A minibinder against a bacterial abasic site processing protein

The surface covered by this binder was a stretch of β-sheet on a bacterial abasic site processing protein, together with neighbouring loops and helical residues. It offered exposed backbone for strand pairing and aromatic and aliphatic side chains for packing. All structures and outcomes here were computed by structure prediction, and no binding was measured.

Target sequence: MIFRKAIYDYQFGLLPSWAKELKFSSHTYNARTETVGDKPSFRHAWKYSKFCLVPVQEFYEPKYINGKPHCYTIKCKDNQPFTVAGIYDDAVINGNKVRSFSMLTINSDHHPFMNQFHAPKNEKRSIIVIPEQYRKDWLTADHEHAHEYFFHMSDEFVTFPRDEQKQNDLF

Starting binder, 73 residues: MIYKGAVRIEGPWMALVLVFTDDEDDEDALSPEEVKRQVAESRRRVEEDPSLSEEEAAEIFRFLDFLVELVEN

Predicted starting complex, target first:
Amino acid sequence: MIFRKAIYDYQFGLLPSWAKELKFSSHTYNARTETVGDKPSFRHAWKYSKFCLVPVQEFYEPKYINGKPHCYTIKCKDNQPFTVAGIYDDAVINGNKVRSFSMLTINSDHHPFMNQFHAPKNEKRSIIVIPEQYRKDWLTADHEHAHEYFFHMSDEFVTFPRDEQKQNDLF
Amino acid sequence: MIYKGAVRIEGPWMALVLVFTDDEDDEDALSPEEVKRQVAESRRRVEEDPSLSEEEAAEIFRFLDFLVELVEN
């Protein structure tokens, strides 16, 4: 089998082959690594090791302060983009091919700084950044070995409140 | 969770996602040359957009360069 790099315009929010509507993607932005192999939405992509890398400049998480969510930015200290581990799948919706992906997440309850996000009583989650030296290994990995790449966020990342003016540009 | 790097669904900036595949004839795959052409067009649009600050444009250029690096390496 010969593999090559391919780039696709993918929709955020994985649509499994049995999905009937594009709106289903609102349920599938994230896939928890602990259950991804069992969830109906994700198990086909996981079983066939459909792994992808998602280029990201920065991402956003809510931090609750006085019971209210405030948007925080998380990015590399050096402003360099990075790649995030994902899974993808293909579906046909109303006769049209749709390619889509989810970002994989890991538990961050005990992470030095990623545990500050989400509602206080909720489990904390984090995306998985795949460093450059592991990108090819991740893309070619089998799902049985995927756990070797579940890296926690490093101290190369910084978190800070997002400018309220900029929130509207991304939503 | 929301992030910068994926394009709004309604815009030309759909998320570019890197995979390895054994399907050499997939018509939907963007070749490295096509990615570079799209990056060049995006760069021109950013250079011509008066609503972008120098800092905003520089961030976009850095991201566009990153996309080219991903397809070349």

At the start, the binder's first strand paired with target Q57, E58 and Y60. Its second strand, including residues 15 to 20, made backbone hydrogen bonds with target A6, Y8, Y10 and L53. Its second helix laid F63, F66, L67 and L70 around target P55. Every mutation was in the binder, and each design was made from and compared with the baseline, the best design up to that point.

Design 1. D28Y replaced a loop aspartate that lay against target Y8 and R99 and formed salt bridges with K97 and R99. The score was essentially unchanged, and the aspartate stayed. Tyrosine rested on target Y8 and K97 without either salt bridge, so those charge pairs were perhaps dispensable, or offset by the ring's packing.

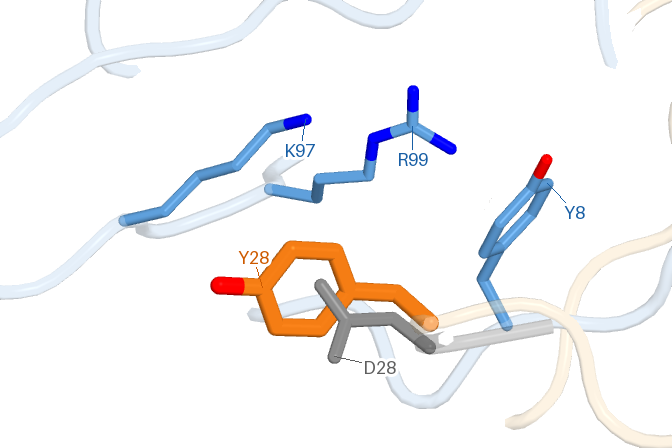
D28Y near target Y8, K97 and R99, with the old side chain in gray, the new one in orange and target residues in blue. Throughout, dashed lines are the polar contacts of just the one model drawn; the discussion ignores those that don't recur across predictions.

Design 2. M1F altered the binder's first residue, which touched target F59, M103 and I127. By the score it tied with the baseline and was set aside. Phenylalanine contacted target E61 instead, suggesting that methionine's hydrophobic contacts counted for little.

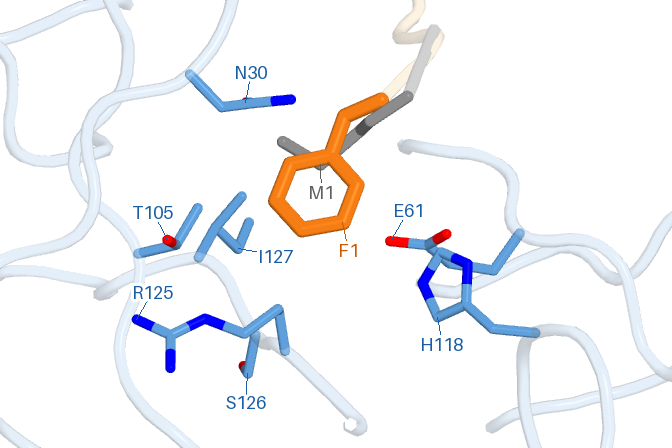
M1F with target N30, E61 and I127.

Design 3. M1H exchanged the same methionine, beside target F59, M103 and I127, for a polar ring. Neither design was superior, so methionine remained. Histidine made only a backbone hydrogen bond with target Y60, an interaction that requires no particular side chain.

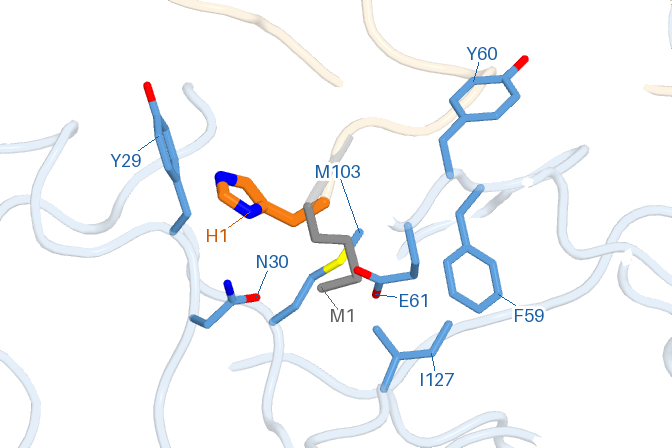
M1H among target F59, Y60, M103 and I127.

Design 4. E59N removed a charge from the second helix, where glutamate touched target Q57 and sat close to the like-charged E58. The result was level with the baseline, which stood. Asparagine only grazed target Q57 and N79. Binder E56 gained a salt bridge with target K166, while binder R62 lost its hydrogen bond to target N79. Any relief of repulsion was apparently small or cancelled out.

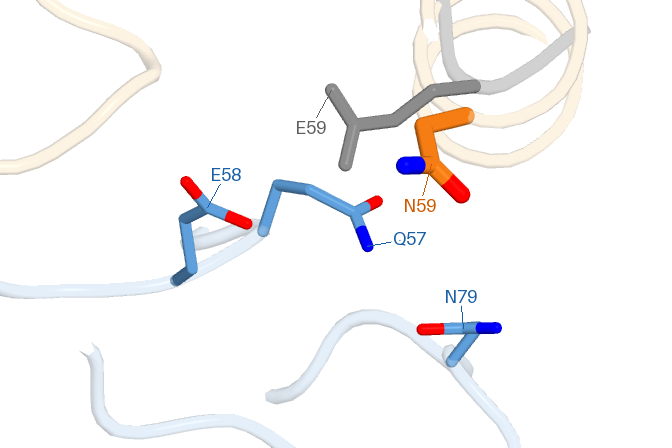
E59N beside target Q57, E58 and N79.

Design 5. F63Y added a hydroxyl to the helix ring that sat against target P55, V56, Q57 and P81. The score hardly moved, and phenylalanine was retained. Tyrosine kept all that packing and hydrogen-bonded to the backbone of target P55. The new bond may merely have repaid the cost of taking a hydroxyl out of water.

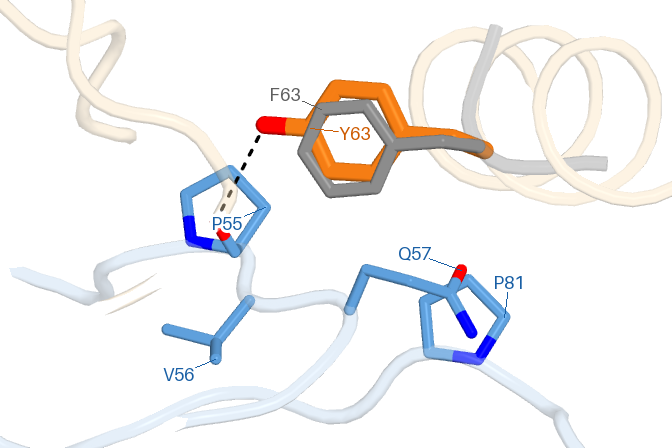
F63Y against target P55, V56, Q57 and P81.

Design 6. T21D+V71I changed a loop threonine whose backbone bonded to target R4 and a helix valine that touched target I7. The pair scored on a par with the baseline and was dropped. Aspartate kept the backbone bond and added a hydrogen bond to target Y8, while isoleucine reached target K5 and A6 as well as I7. Together, the extra contacts brought no evident benefit.

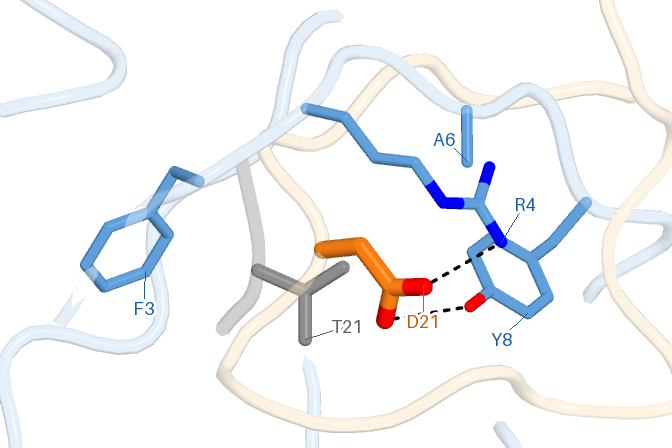
T21D with target F3, R4, A6 and Y8.

Design 7. F20P put proline at the end of the second strand, where phenylalanine had lain against target F3, K5, L139 and T140. This design was superior by the score and became the baseline. Proline touched only target L139, but neighbouring binder T21 now packed against target R4 and K5. Proline restricts the backbone, and it may have set the exit from the strand in a shape that suited the target, outweighing the lost aromatic contacts.

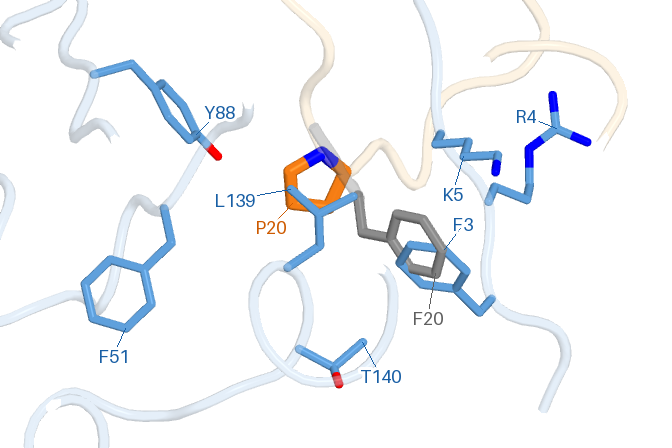
F20P near target F3, R4, K5, L139 and T140.

Design 8. W13R replaced a loop tryptophan that contacted target F12, Y29 and L170 and made a backbone bond with F12. The score did not separate the designs, and tryptophan stayed. Arginine preserved just the backbone bond, so the large ring did not appear to be an anchor.

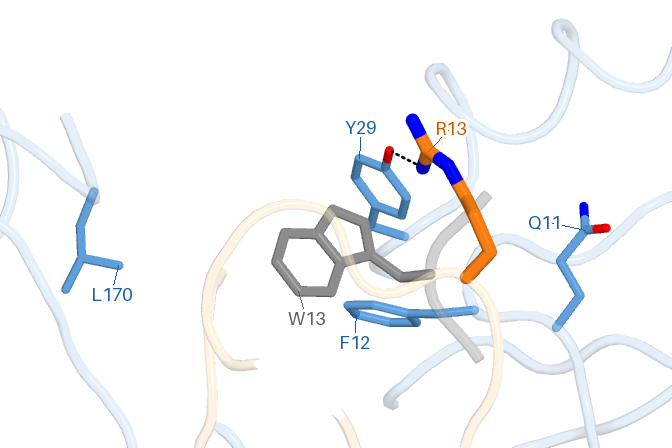
W13R with target F12, Y29 and L170.

Design 9. I2Y+P12K changed a first-strand isoleucine, paired with target Y60 and touching L170, and a loop proline next to target Q11. It was neither superior nor inferior, and neither mutation was kept. Tyrosine held the backbone pairing but lost the L170 contact, and lysine still touched Q11. At position 2, the backbone probably mattered more than the side chain.

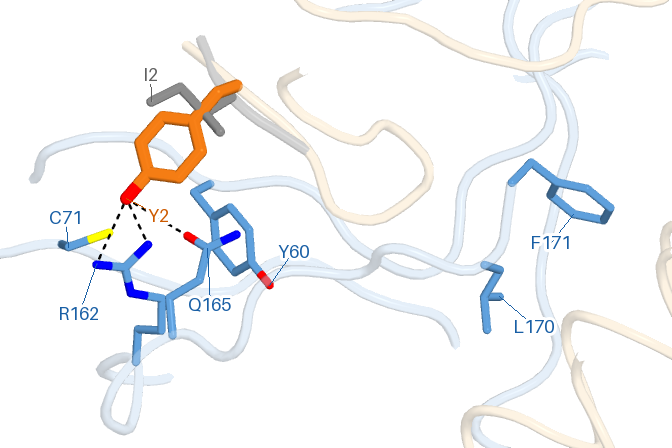
I2Y near target Y60, L170 and F171.

Design 10. M1I returned to the first residue, which in this baseline lay against target F59, E61 and I127. The outcome was a draw, leaving methionine in place. Isoleucine contacted target N30, F59 and I127. With aromatic, polar and branched replacements all scoring alike, this terminus seemed indifferent to its side chain.

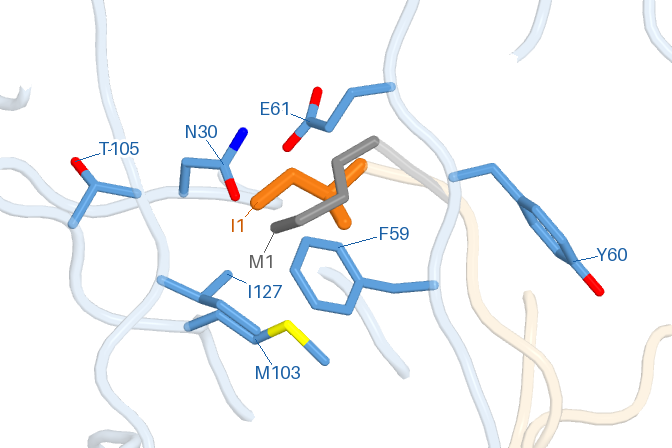
M1I among target N30, F59, E61 and I127.

Design 11. M14T shortened the residue just before the second strand, which touched target D9, Y10 and Q11. Its score was comparable, and the baseline held. Threonine retained only Y10, and binder E59 gained a salt bridge with target K75. Methionine's longer reach apparently added little.

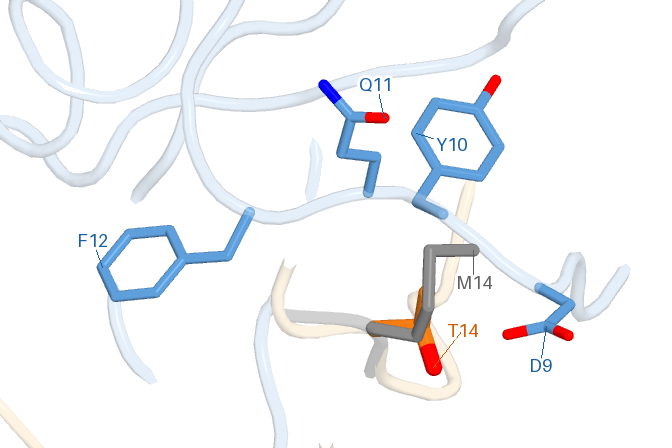
M14T beside target D9, Y10 and Q11.

Design 12. P12Q placed an amide on the loop where proline met target Q11. The score showed no real difference, so proline remained. Glutamine hydrogen-bonded to target Q11 and S25 and touched L22, while binder L70 lost its bond to target K5. Water competes for polar groups on loops, which could explain why the new bonds earned nothing.

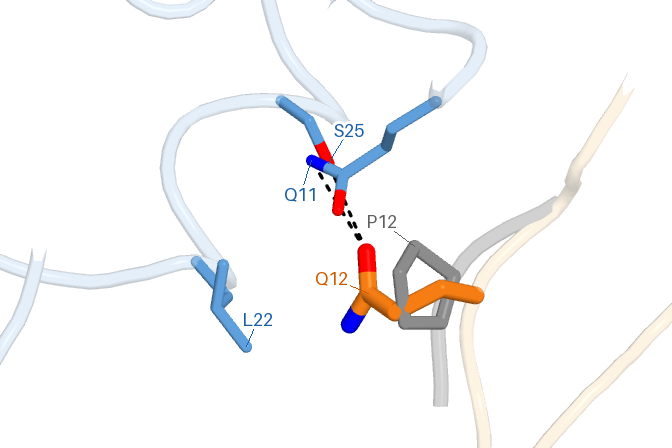
P12Q with target Q11, L22 and S25.

Design 13. P12L made the same proline, still touching target Q11, a larger hydrophobic residue. It too matched the baseline and was not adopted. Leucine lay against target Q11 and L22. Position 12 thus showed no clear preference among the charged, polar and nonpolar residues tried.

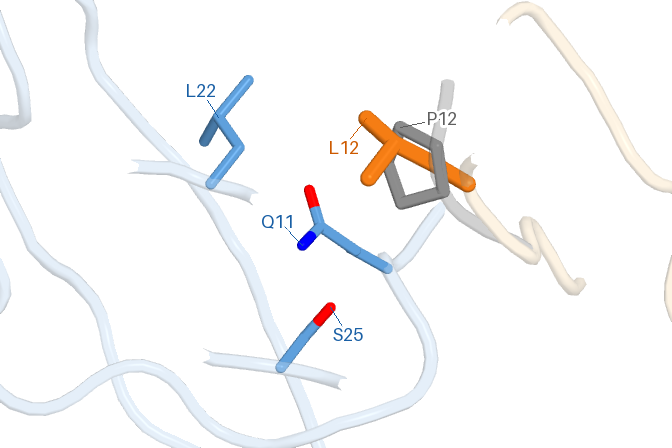
P12L with target Q11, L22 and S25.

Design 14. A15T+V19M enlarged two second-strand residues. Alanine had paired with target Y10 and touched F101, and valine had paired with target A6 and packed against Y8, Y10 and Y88. The score rated the combination superior, and both mutations entered the baseline. Threonine kept alanine's contacts and added hydrogen bonds to target D9 and the Y10 backbone. Methionine kept valine's and reached target C52. Firmer strand pairing, fuller packing or both could have been responsible, since neither mutation was tested alone.

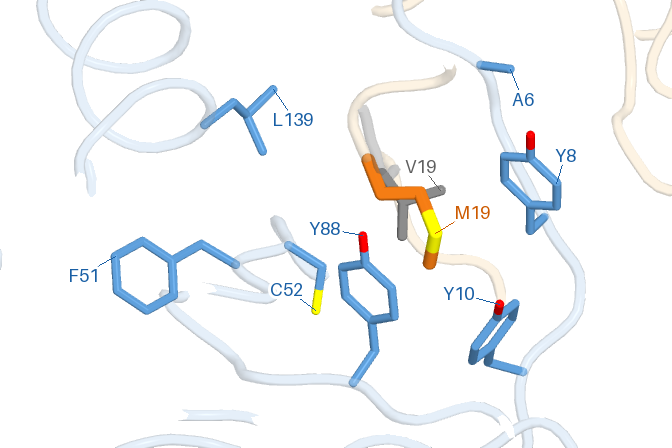
V19M among target A6, Y8, Y10, C52 and Y88.

Design 15. M19Y+D28S replaced that methionine, paired with target A6 and nestled among Y8, Y10, C52 and Y88, and the aspartate that bridged to target K97 and R99. By the score this was far inferior, and it was discarded. Tyrosine touched target Y10 and Y88 and hydrogen-bonded to R99, while serine rested on Y8 without salt bridges. The backbone bonds from binder 19 to target A6 and from binder V17 to target Y8 were both gone. A bulky ring prying the strands apart was a plausible cause, especially as D28Y had shed the same salt bridges harmlessly, but the serine could not be excluded.

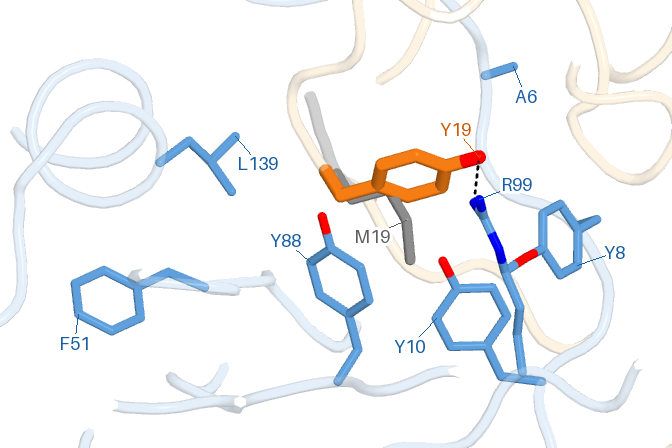
M19Y with target A6, Y8, Y10, Y88 and R99.

Design 16. S42A removed a hydroxyl from the first helix, at a position with no consistent target contact. The design proved superior by the score and became the new baseline. Alanine packed against F171, the target's last residue. A small nonpolar surface probably suited that ring better, and alanine's preference for helices may also have steadied the binder.

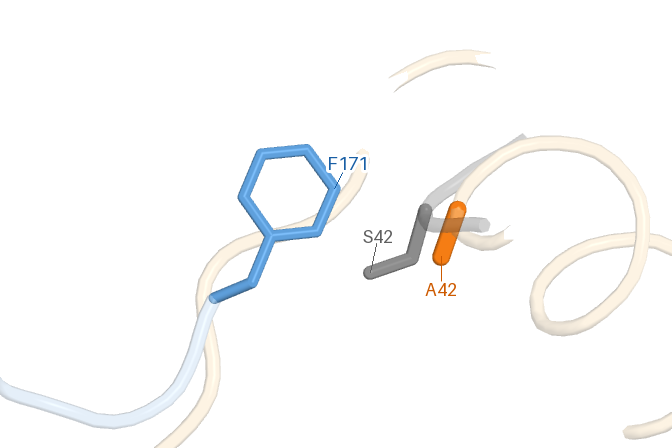
S42A beside target F171.

Design 17. L16I swapped a second-strand leucine that touched target I7 for its isomer. The score placed it far below the baseline, so leucine stayed. Isoleucine still touched I7, but binder T15 lost a hydrogen bond to the target Y10 backbone, and binder K4 lost its packing on target Q57 and L170. Branching nearer the backbone may have disturbed how the strands sat, though the contacts did not fully explain so large a drop.

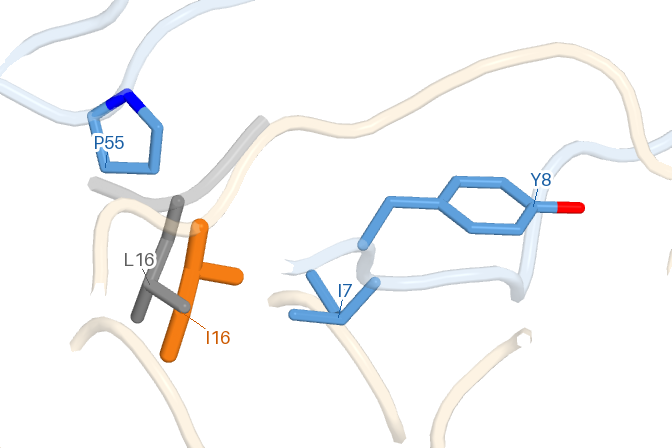
L16I near target I7, Y8 and P55.

Design 18. M19L changed the methionine that paired with target A6 and, in this baseline, lay against Y8, Y10 and Y88. The two were about equal by the score, and methionine was kept. Leucine preserved the backbone bond and the packing and also touched target C52. The site seemed to accept either aliphatic side chain, consistent with tyrosine having been too bulky.

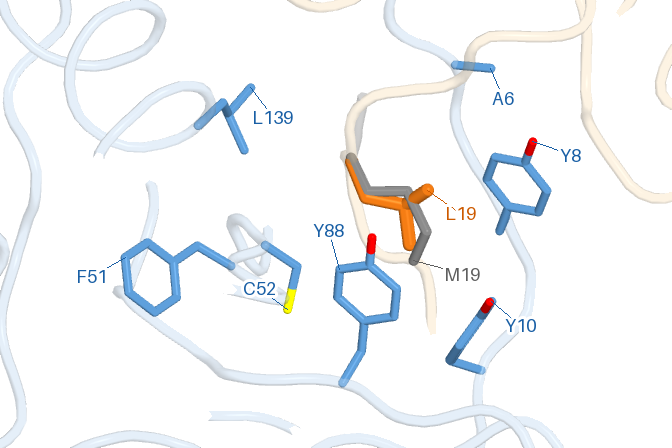
M19L among target A6, Y8, Y10, C52 and Y88.

The best design overall was design 16, carrying A15T+V19M+F20P+S42A. It was far superior to the start by the score, and its interface was predicted with confidence.

Final binder: MIYKGAVRIEGPWMTLVLMPTDDEDDEDALSPEEVKRQVAEARRRVEEDPSLSEEEAAEIFRFLDFLVELVEN

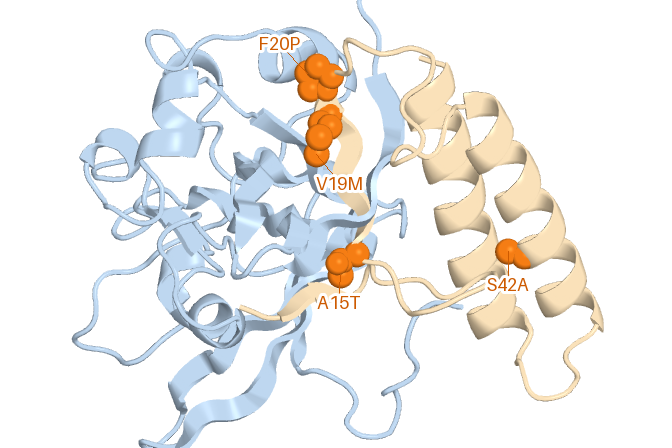
The final complex, with the target in pale blue, the binder in pale orange and side chains that differ from the start as orange spheres.

For this target, the predictions favored unbroken backbone pairing between the binder's second strand and target A6, Y8, Y10 and L53. Along that strand they favored leucine at 16, methionine or leucine at 19 against the target's tyrosines, and proline at 20. Threonine at 15 belonged to the preferred combination, although its own share was unresolved. Alanine at binder 42 suited target F171. The first strand's pairing with target Q57, E58 and Y60 and the hydrophobic helix face around target P55 persisted in the final model, with phenylalanine or tyrosine acceptable at binder 63, but neither feature was tested by removal.

Mutations at binder 1, 12, 13, 14 and 59 made little predicted difference, and extra loop hydrogen bonds went unrewarded. The changes to avoid were isoleucine at 16 and, with the caveat that it came alongside D28S, tyrosine at 19, both on the second strand and both accompanied by lost hydrogen bonds to the target's backbone.